# Fitting a nanobody to the helices of LYR motif-containing protein 9

How does a binder cover greasy side chains when they lie among charged ones? The site on our target, LYR motif-containing protein 9, poses that problem. Its helices mix aliphatic and aromatic residues with acids and bases, and an acidic loop lies alongside. Burying nonpolar surface is favorable, but burying a charge without a partner is costly.

The target sequence: MAPLPGAELVQTPLQLYRYLLRCCRQLPTKGIQEHYKHAVRQSFQVHSDEDNSERIQQIIKRAIEDADWIMNKYRKQN

The starting binder, a 124-residue nanobody: QVQLQESGGGLVQAGGSLRLSCAASGRTSSIDYMGWFRQAPGKEREFVATVLWSRGSTVYADFVKGRFTLSRDNAKNMVYLQMNSLKPEDTAVYYCGASRGSYIFPEYELYDYWGQGTQVTVSS

The predicted pose of the binder on its target:
Amino acid sequence: MAPLPGAELVQTPLQLYRYLLRCCRQLPTKGIQEHYKHAVRQSFQVHSDEDNSERIQQIIKRAIEDADWIMNKYRKQN
Amino acid sequence: QVQLQESGGGLVQAGGSLRLSCAASGRTSSIDYMGWFRQAPGKEREFVATVLWSRGSTVYADFVKGRFTLSRDNAKNMVYLQMNSLKPEDTAVYYCGASRGSYIFPEYELYDYWGQGTQVTVSS
Repeated sequence: MAPLPGAELVQTPLQLYRYLLRCCRQLPTKGIQEHYKHAVRQSFQVHSDEDNSERIQQIIKRAIEDADWIMNKYRKQN
Repeated sequence: QVQLQESGGGLVQAGGSLRLSCAASGRTSSIDYMGWFRQAPGKEREFVATVLWSRGSTVYADFVKGRFTLSRDNAKNMVYLQMNSLKPEDTAVYYCGASRGSYIFPEYELYDYWGQGTQVTVSS
């Protein structure tokens, strides 16, 4: 389950990029935010030439799951 | 159902070079990313480099700074890490890891398959 609103609306690589950057801004320190923003930018470049619709949707689904995992790692609340 | 086997580790003098290899076997069609992490004593496993299997695009950790080059051989299901200009701080166990699709995040917990590791020791 994604921690931020709008995850269910992500259908394109650009929408994924914007969503992931929104997730990064919720991370607890500027250093951690910049670390993950860098990772997101590099991943976008790596996938920028994907054109198979099914493959794009698989990438999006997994990326949202992984982002949720990262957000929960840093959310550590009682 | 995916097995990864590293090789090529060893002892080398500072400034020297080593080439690590990782062979993947089993259901390798499920792999999207394959690459390297390393773990020094008392430290957490850290990202080194990864390649998108289907296209060959590579991502490197910042500390690499052009010293390491990741390459692949799709026909043999191999990745290689050429490590040049080695420094004592590069001493670590190097692990080959593989992931089944995602944006590349440098978290080792998000990789799905791992090798046993190969020791790299750089002496001064």

All structures here come from modelling, and every effect on binding is a prediction from those models, not a measurement. Residues are numbered sequentially along each chain, without an antibody numbering scheme. Each variant is compared with the template, the best design up to that point.

## Arg55Lys and Ser57Thr

Together, Arg55Lys and Ser57Thr in CDR2 are predicted to be harmless, with no clear gain, so the template stays. The binder's Arg55 forms salt bridges with the target's loop residues Asp49 and Glu50, while Ser57 rests against target Val46. Lysine keeps the charge and threonine the hydroxyl, which may explain the tolerance, but the variant's pose is too uncertain to show whether the contacts survive.

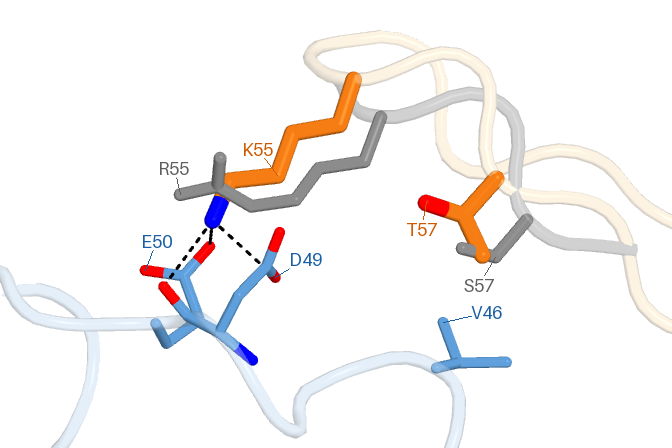
Arg55Lys and Ser57Thr near target Val46, Asp49 and Glu50, with old side chains gray, new ones orange and target residues blue. Here and below, any dashes link polar atoms that lie close in one sampled model; the discussion ignores those that don't recur across predictions.

## Asp32Tyr and Glu107Trp

Pairing Asp32Tyr in CDR1 with Glu107Trp in CDR3 is expected to hurt, and the variant is dropped. In the template, Asp32 pairs with the target's own Arg55. Glu107 hydrogen-bonds to target Tyr36, lies against Trp69 and Ile70, and forms a salt bridge with Lys73. No reliable pose emerges, but neither aromatic residue can supply the lost negative charge.

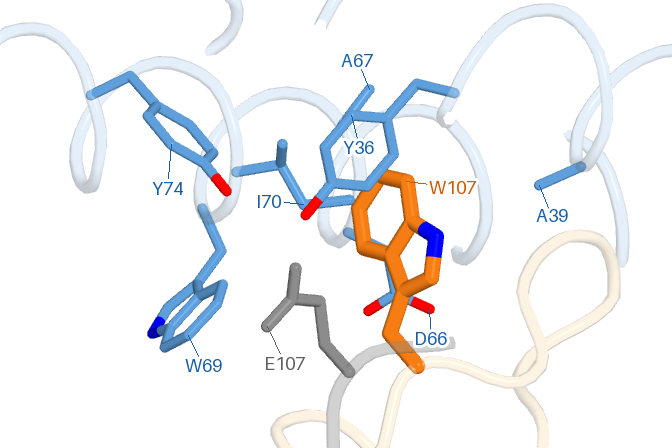
Glu107Trp laid onto the earlier design's pose, near target Tyr36, Trp69 and Ile70.

## Ile104Met

With Ile104Met in CDR3, the nanobody is predicted to bind more tightly. The backbone hydrogen bond to target Ser43 remains, and methionine adds contact with target Val46. Its longer, unbranched chain probably reaches nonpolar surface that isoleucine cannot. This variant becomes the template.

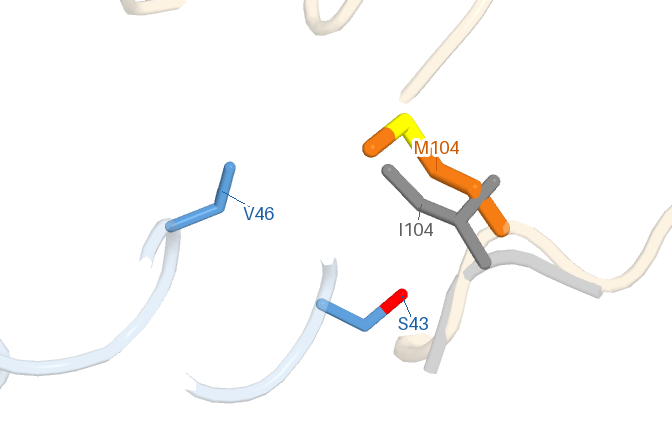
Ile104Met beside target Ser43 and Val46.

## Arg55His, Phe105Tyr and Asp112Gln

The combination of Arg55His, Phe105Tyr and Asp112Gln is predicted to be harmful and is set aside. In CDR2, His55 trades the salt bridge with target Asp49 for a hydrogen bond to the Val46 backbone. In CDR3, Gln112 only grazes target Arg62, formerly the aspartate's ionic partner. Tyr105 keeps phenylalanine's contacts with target Asp66 and Ile70, adds Tyr36 and hydrogen-bonds to the Ala63 backbone. The lost charge pairs may outweigh these gains, though the replacements cannot be judged separately.

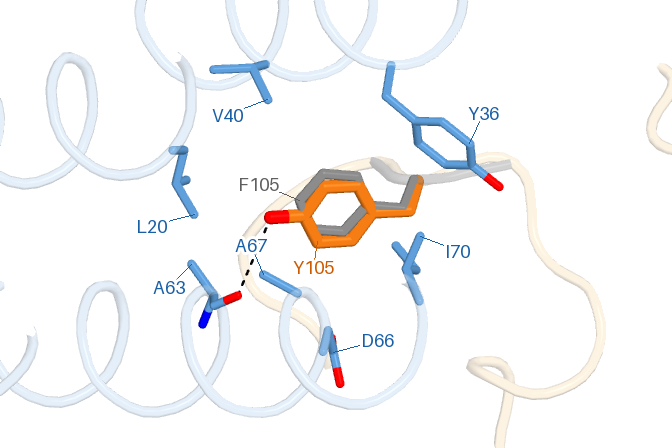
Phe105Tyr among target Tyr36, Ala63, Asp66 and Ile70.

## Phe105Met

On its own, Phe105Met is expected to hurt. The ring lies against target Asp66 and Ile70, whereas methionine merely brushes Ser43. The binder's Ser102 also loses a hydrogen bond to the target's Ala63 backbone. A flexible chain seems a poor substitute for a broad ring here, and Phe105 stays.

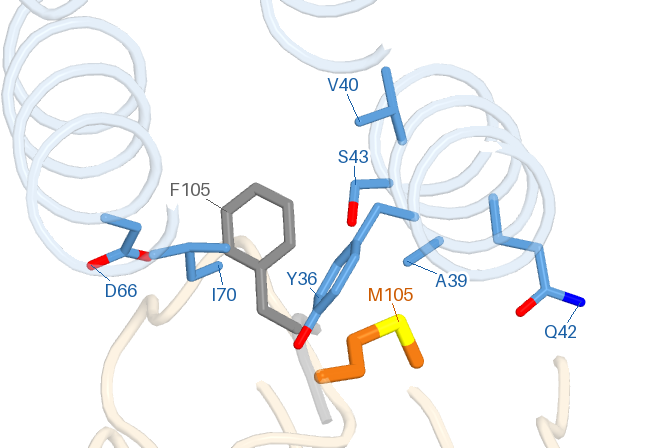
Phe105Met near target Ser43, Asp66 and Ile70.

## Glu109Arg and Leu110Lys

A variant carrying Glu109Arg and Leu110Lys in CDR3 is predicted to bind much more weakly and goes no further. Both original residues touch target Trp69. Leu110 also covers Asp66 and Ile70 and makes a backbone hydrogen bond to Arg62. The variant cannot be placed with confidence, but adding positive charge to a partly greasy patch near target Arg62 and Lys73 is plausibly costly.

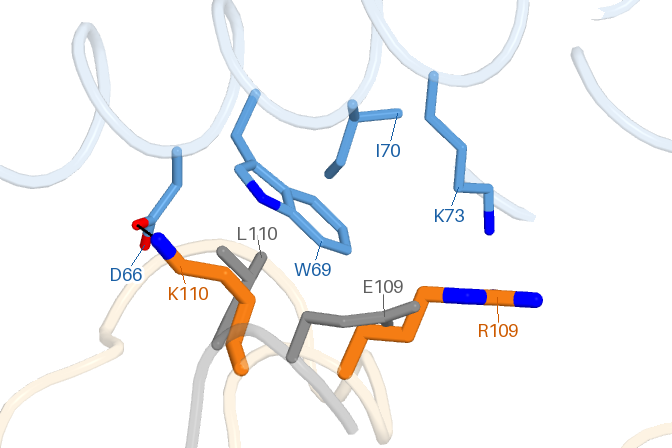
Glu109Arg and Leu110Lys near target Asp66, Trp69, Ile70 and Lys73.

## Asp32Asn, Ser57Pro and Glu107Asp

Combining Asp32Asn, Ser57Pro and Glu107Asp is predicted to be very helpful, and all three enter the template. Asn32 gives up the salt bridge with target Arg55 and finds no lasting partner. Pro57 maintains contact with target Val46 and may stiffen CDR2. The shorter Asp107 leaves target Trp69 but keeps the Tyr36 hydrogen bond and Lys73 salt bridge.

Elsewhere in CDR3, Met104 gains contact with target Leu20 and Ser43. Tyr103 takes over a backbone hydrogen bond to target His47 from Ser102, which also loses its bonds to the Ile59 and Ala63 backbones. The loop may sit better, but no single replacement can take the credit.

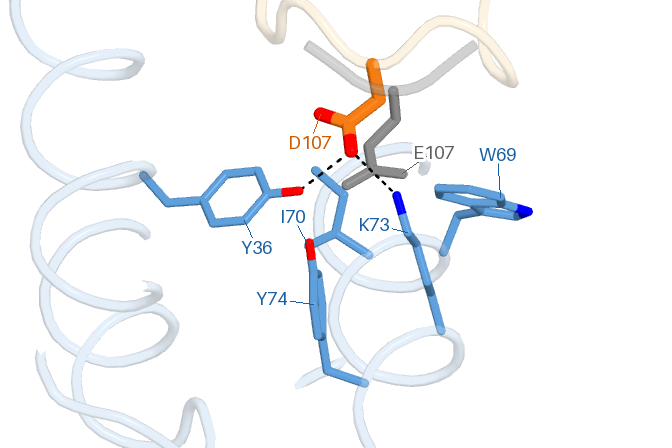
Glu107Asp beside target Tyr36, Trp69, Ile70 and Lys73.

## Val59Ile and Tyr103Pro

Val59Ile beside CDR2 and Tyr103Pro in CDR3 are together expected to hurt badly, so neither is kept. Position 59 moves from target Val46 to Gln42 and Ser43. Pro103 loses the backbone hydrogen bond to target His47 and makes only glancing contact with Asp66. The binder's Met104 also leaves target Leu20, although Asp107 regains Trp69. Either replacement could be responsible.

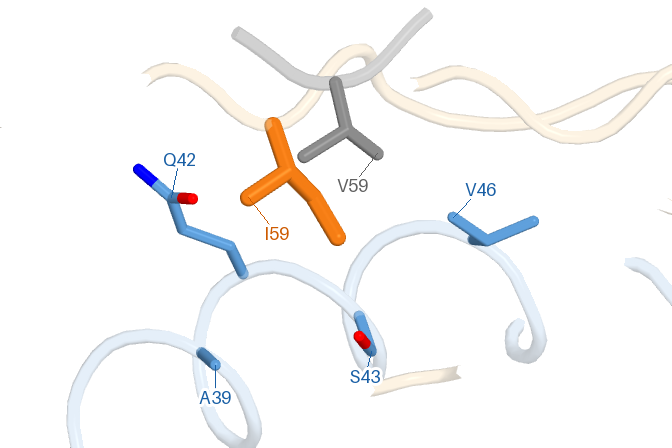
Val59Ile near target Gln42, Ser43 and Val46.

## Tyr103Pro

Tyr103Pro alone is predicted to be very harmful, leaving the template unchanged. Again the backbone bond to target His47 disappears, and proline scarcely reaches Arg62 and Asp66. The binder's Ser102 loses contact with target Arg62, while Tyr33 gains a hydrogen bond to His47 and Asp107 touches Trp69. Proline removes both an aromatic ring and a backbone NH, and in this setting little seems to compensate.

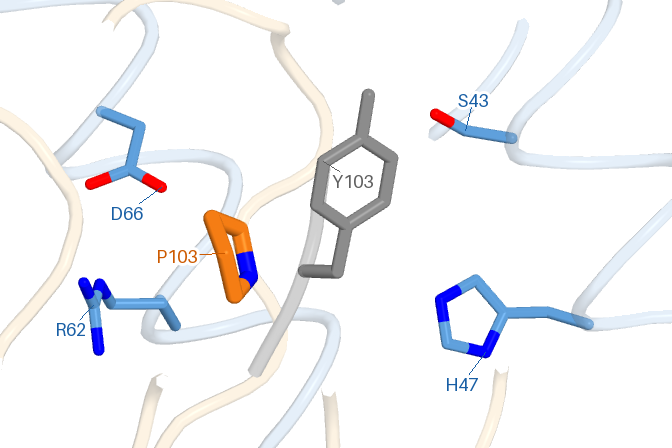
Tyr103Pro near target Ser43, His47, Arg62 and Asp66.

## Asn32Asp and Arg55Thr

With Asn32Asp and Arg55Thr, the nanobody is predicted to bind more weakly, and the pair is discarded. Asp32 restores the salt bridge to target Arg55. The binder's Thr55, however, abandons target Asp49 and Glu50 and only skims Val46. The pose shifts, Met104 leaves target Leu20, and the His47 hydrogen bond passes back from Tyr103 to Ser102. Losing the anchor on the acidic loop is a plausible cause.

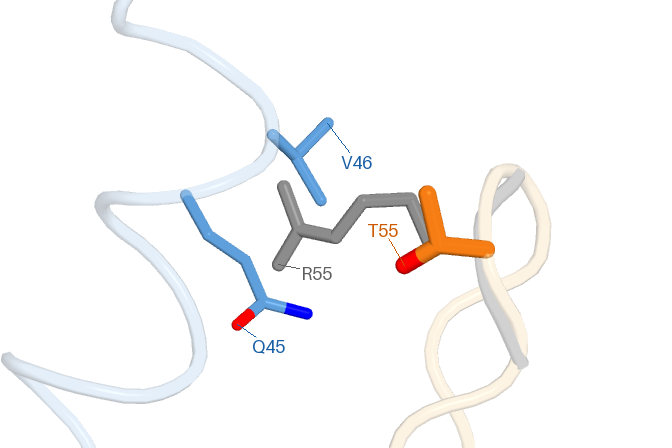
Arg55Thr near target Gln45 and Val46, with the old binder laid onto the new pose.

## Tyr103His and Phe105His

Introducing Tyr103His and Phe105His is expected to hurt severely, and the template stands. There, Tyr103 makes its backbone bond to target His47, and Phe105 nestles among Leu20, Tyr36, Val40, Asp66, Ala67 and Ile70. Smaller, more polar histidine probably suits that largely nonpolar pocket poorly, but there is no dependable pose to confirm it.

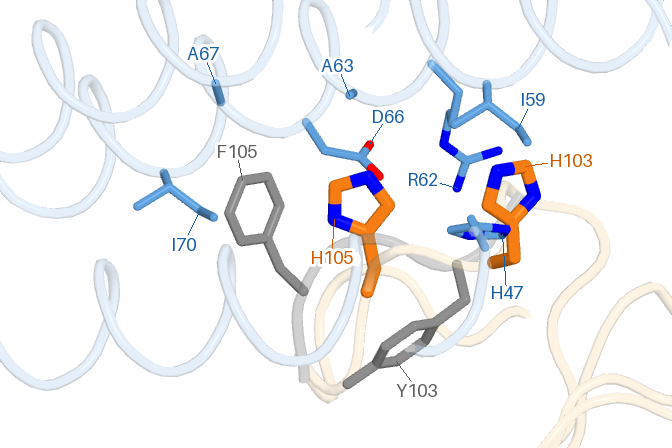
Tyr103His and Phe105His laid onto the earlier design's pose, near target His47, Arg62, Asp66 and Ile70.

## Pro57Gly, Ser102Ala and Leu110Phe

The trio Pro57Gly, Ser102Ala and Leu110Phe is predicted to be strongly harmful and is not retained. Gly57 all but loses target Val46. Ala102 keeps serine's contacts with target Ile59 and Arg62 and takes the His47 backbone bond from Tyr103. Phe110 adds target Ile70 to Asp66 and Trp69, and Tyr103 reaches Leu16 and Leu20, but Met104 loses its packing against Leu20 and Ser43. A looser CDR2 or a displaced methionine could outweigh the additions.

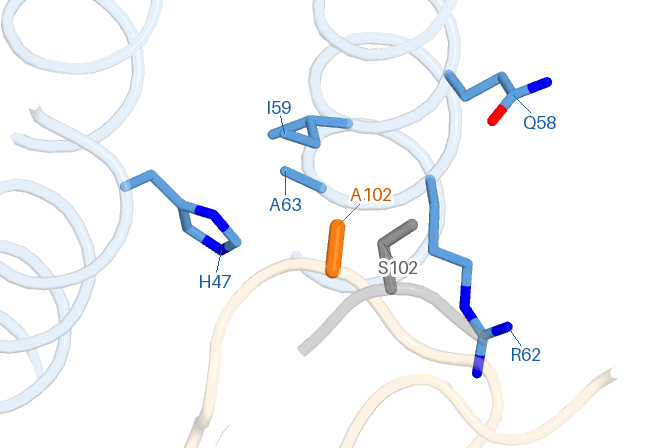
Ser102Ala near target His47, Ile59 and Arg62.

## Asn32Asp and Tyr103Pro

Made together, Asn32Asp and Tyr103Pro are expected to help, and this variant becomes the template. Asp32 recovers its salt bridge with target Arg55. Pro103 gives up the backbone bond to target His47 but now sits against Arg62. The binder's Tyr33 touches and hydrogen-bonds to His47, while Ser102 leaves target Ile59 and Arg62 to hydrogen-bond with target Arg55. Met104 loses contact with target Phe44.

Only Asp32 separates this variant from Tyr103Pro alone, so the acid makes the difference when proline is present. Perhaps securing target Arg55 lets CDR3 settle into an arrangement that accommodates proline.

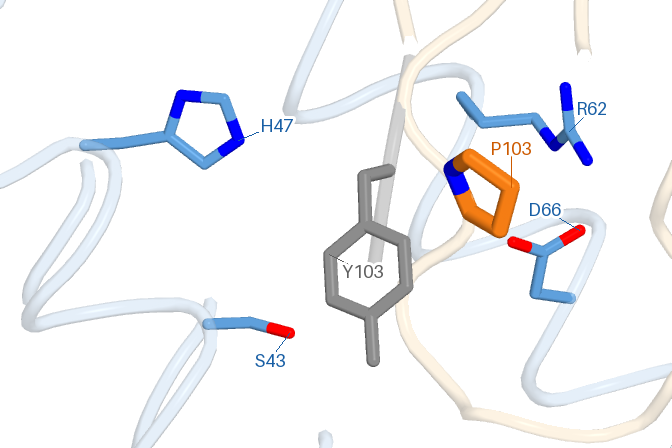
Tyr103Pro near target Ser43, His47, Arg62 and Asp66.

## Tyr33Asn, Asp107Val and Leu110Tyr

The variant with Tyr33Asn, Asp107Val and Leu110Tyr is predicted to bind far more weakly and is rejected. In the template, Tyr33 holds target His47, Asp107 bonds to Tyr36 and Lys73, and Leu110 covers Asp66 and Trp69. Valine can make neither of aspartate's polar interactions, and asparagine lacks tyrosine's reach. Without a trustworthy pose, the cause remains open.

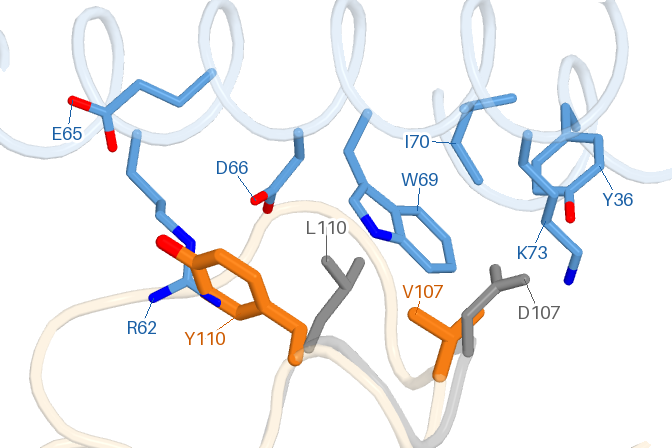
Asp107Val and Leu110Tyr laid onto the earlier design's pose, near target Tyr36, Asp66, Trp69 and Lys73.

## Leu110Ile

Leu110Ile is predicted to be very harmful, so leucine stays. Isoleucine preserves the backbone bond to target Arg62 and the contacts with Asp66 and Trp69. New interactions even appear, including a salt bridge from binder Glu109 to target Lys73. The contacts do not explain the result, though branching nearer the backbone might strain the loop.

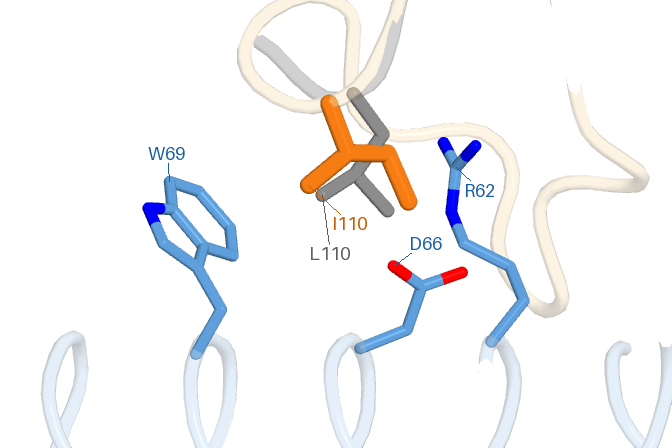
Leu110Ile beside target Arg62, Asp66 and Trp69.

## Leu52Phe

Leu52Phe in CDR2 is expected to hurt a great deal and is not adopted. Leucine fits against target Val46 and His47, whereas phenylalanine contacts target Arg55 instead. The binder's Arg55 also loses its packing against target Asp49 and Glu50. The ring is probably too bulky for leucine's place.

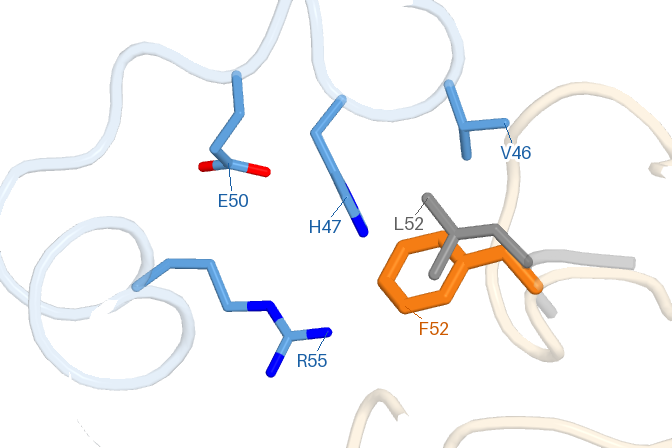
Leu52Phe near target Val46, His47, Glu50 and Arg55.

## What this target wants from a binder

The best design carries Ser57Pro, Tyr103Pro, Ile104Met and Glu107Asp, with position 32 back at aspartate. It has a confidently modelled interface and is predicted to bind much more tightly than the starting nanobody.

Its sequence: QVQLQESGGGLVQAGGSLRLSCAASGRTSSIDYMGWFRQAPGKEREFVATVLWSRGPTVYADFVKGRFTLSRDNAKNMVYLQMNSLKPEDTAVYYCGASRGSPMFPDYELYDYWGQGTQVTVSS

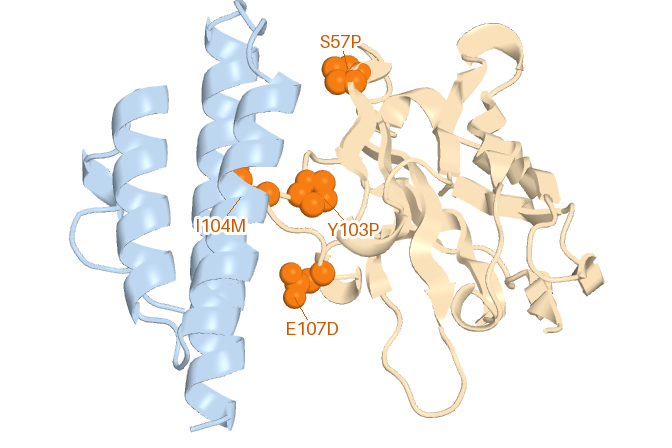
The whole final complex, with the target pale blue, the binder pale orange and side chains that differ from the start as orange spheres.

The predictions favor a well-fitted nonpolar center. In CDR3, that means flexible Met104 reaching target Leu20 and Ser43, the Phe105 ring against Tyr36, Val40 and Ile70, and Leu110 over Asp66 and Trp69. Around target Val46 and His47, they favor the binder's compact Leu52 and Pro57 and its hydrogen-bonding Tyr33.

They also favor matched charges around that center: Asp32 for target Arg55, a basic residue at binder position 55 for Asp49 and Glu50, and an acid at 107 for Tyr36 and Lys73. Much of this evidence comes from combined replacements, and Pro103 is favored only alongside Asp32.

The clearest things to avoid, each predicted to hurt on its own, are a bulky ring at 52, methionine for the ring at 105, and even the modest change to isoleucine at 110. Variants that strip the charge from 55 or 107, or add positive charge at 109 and 110, are also disfavored.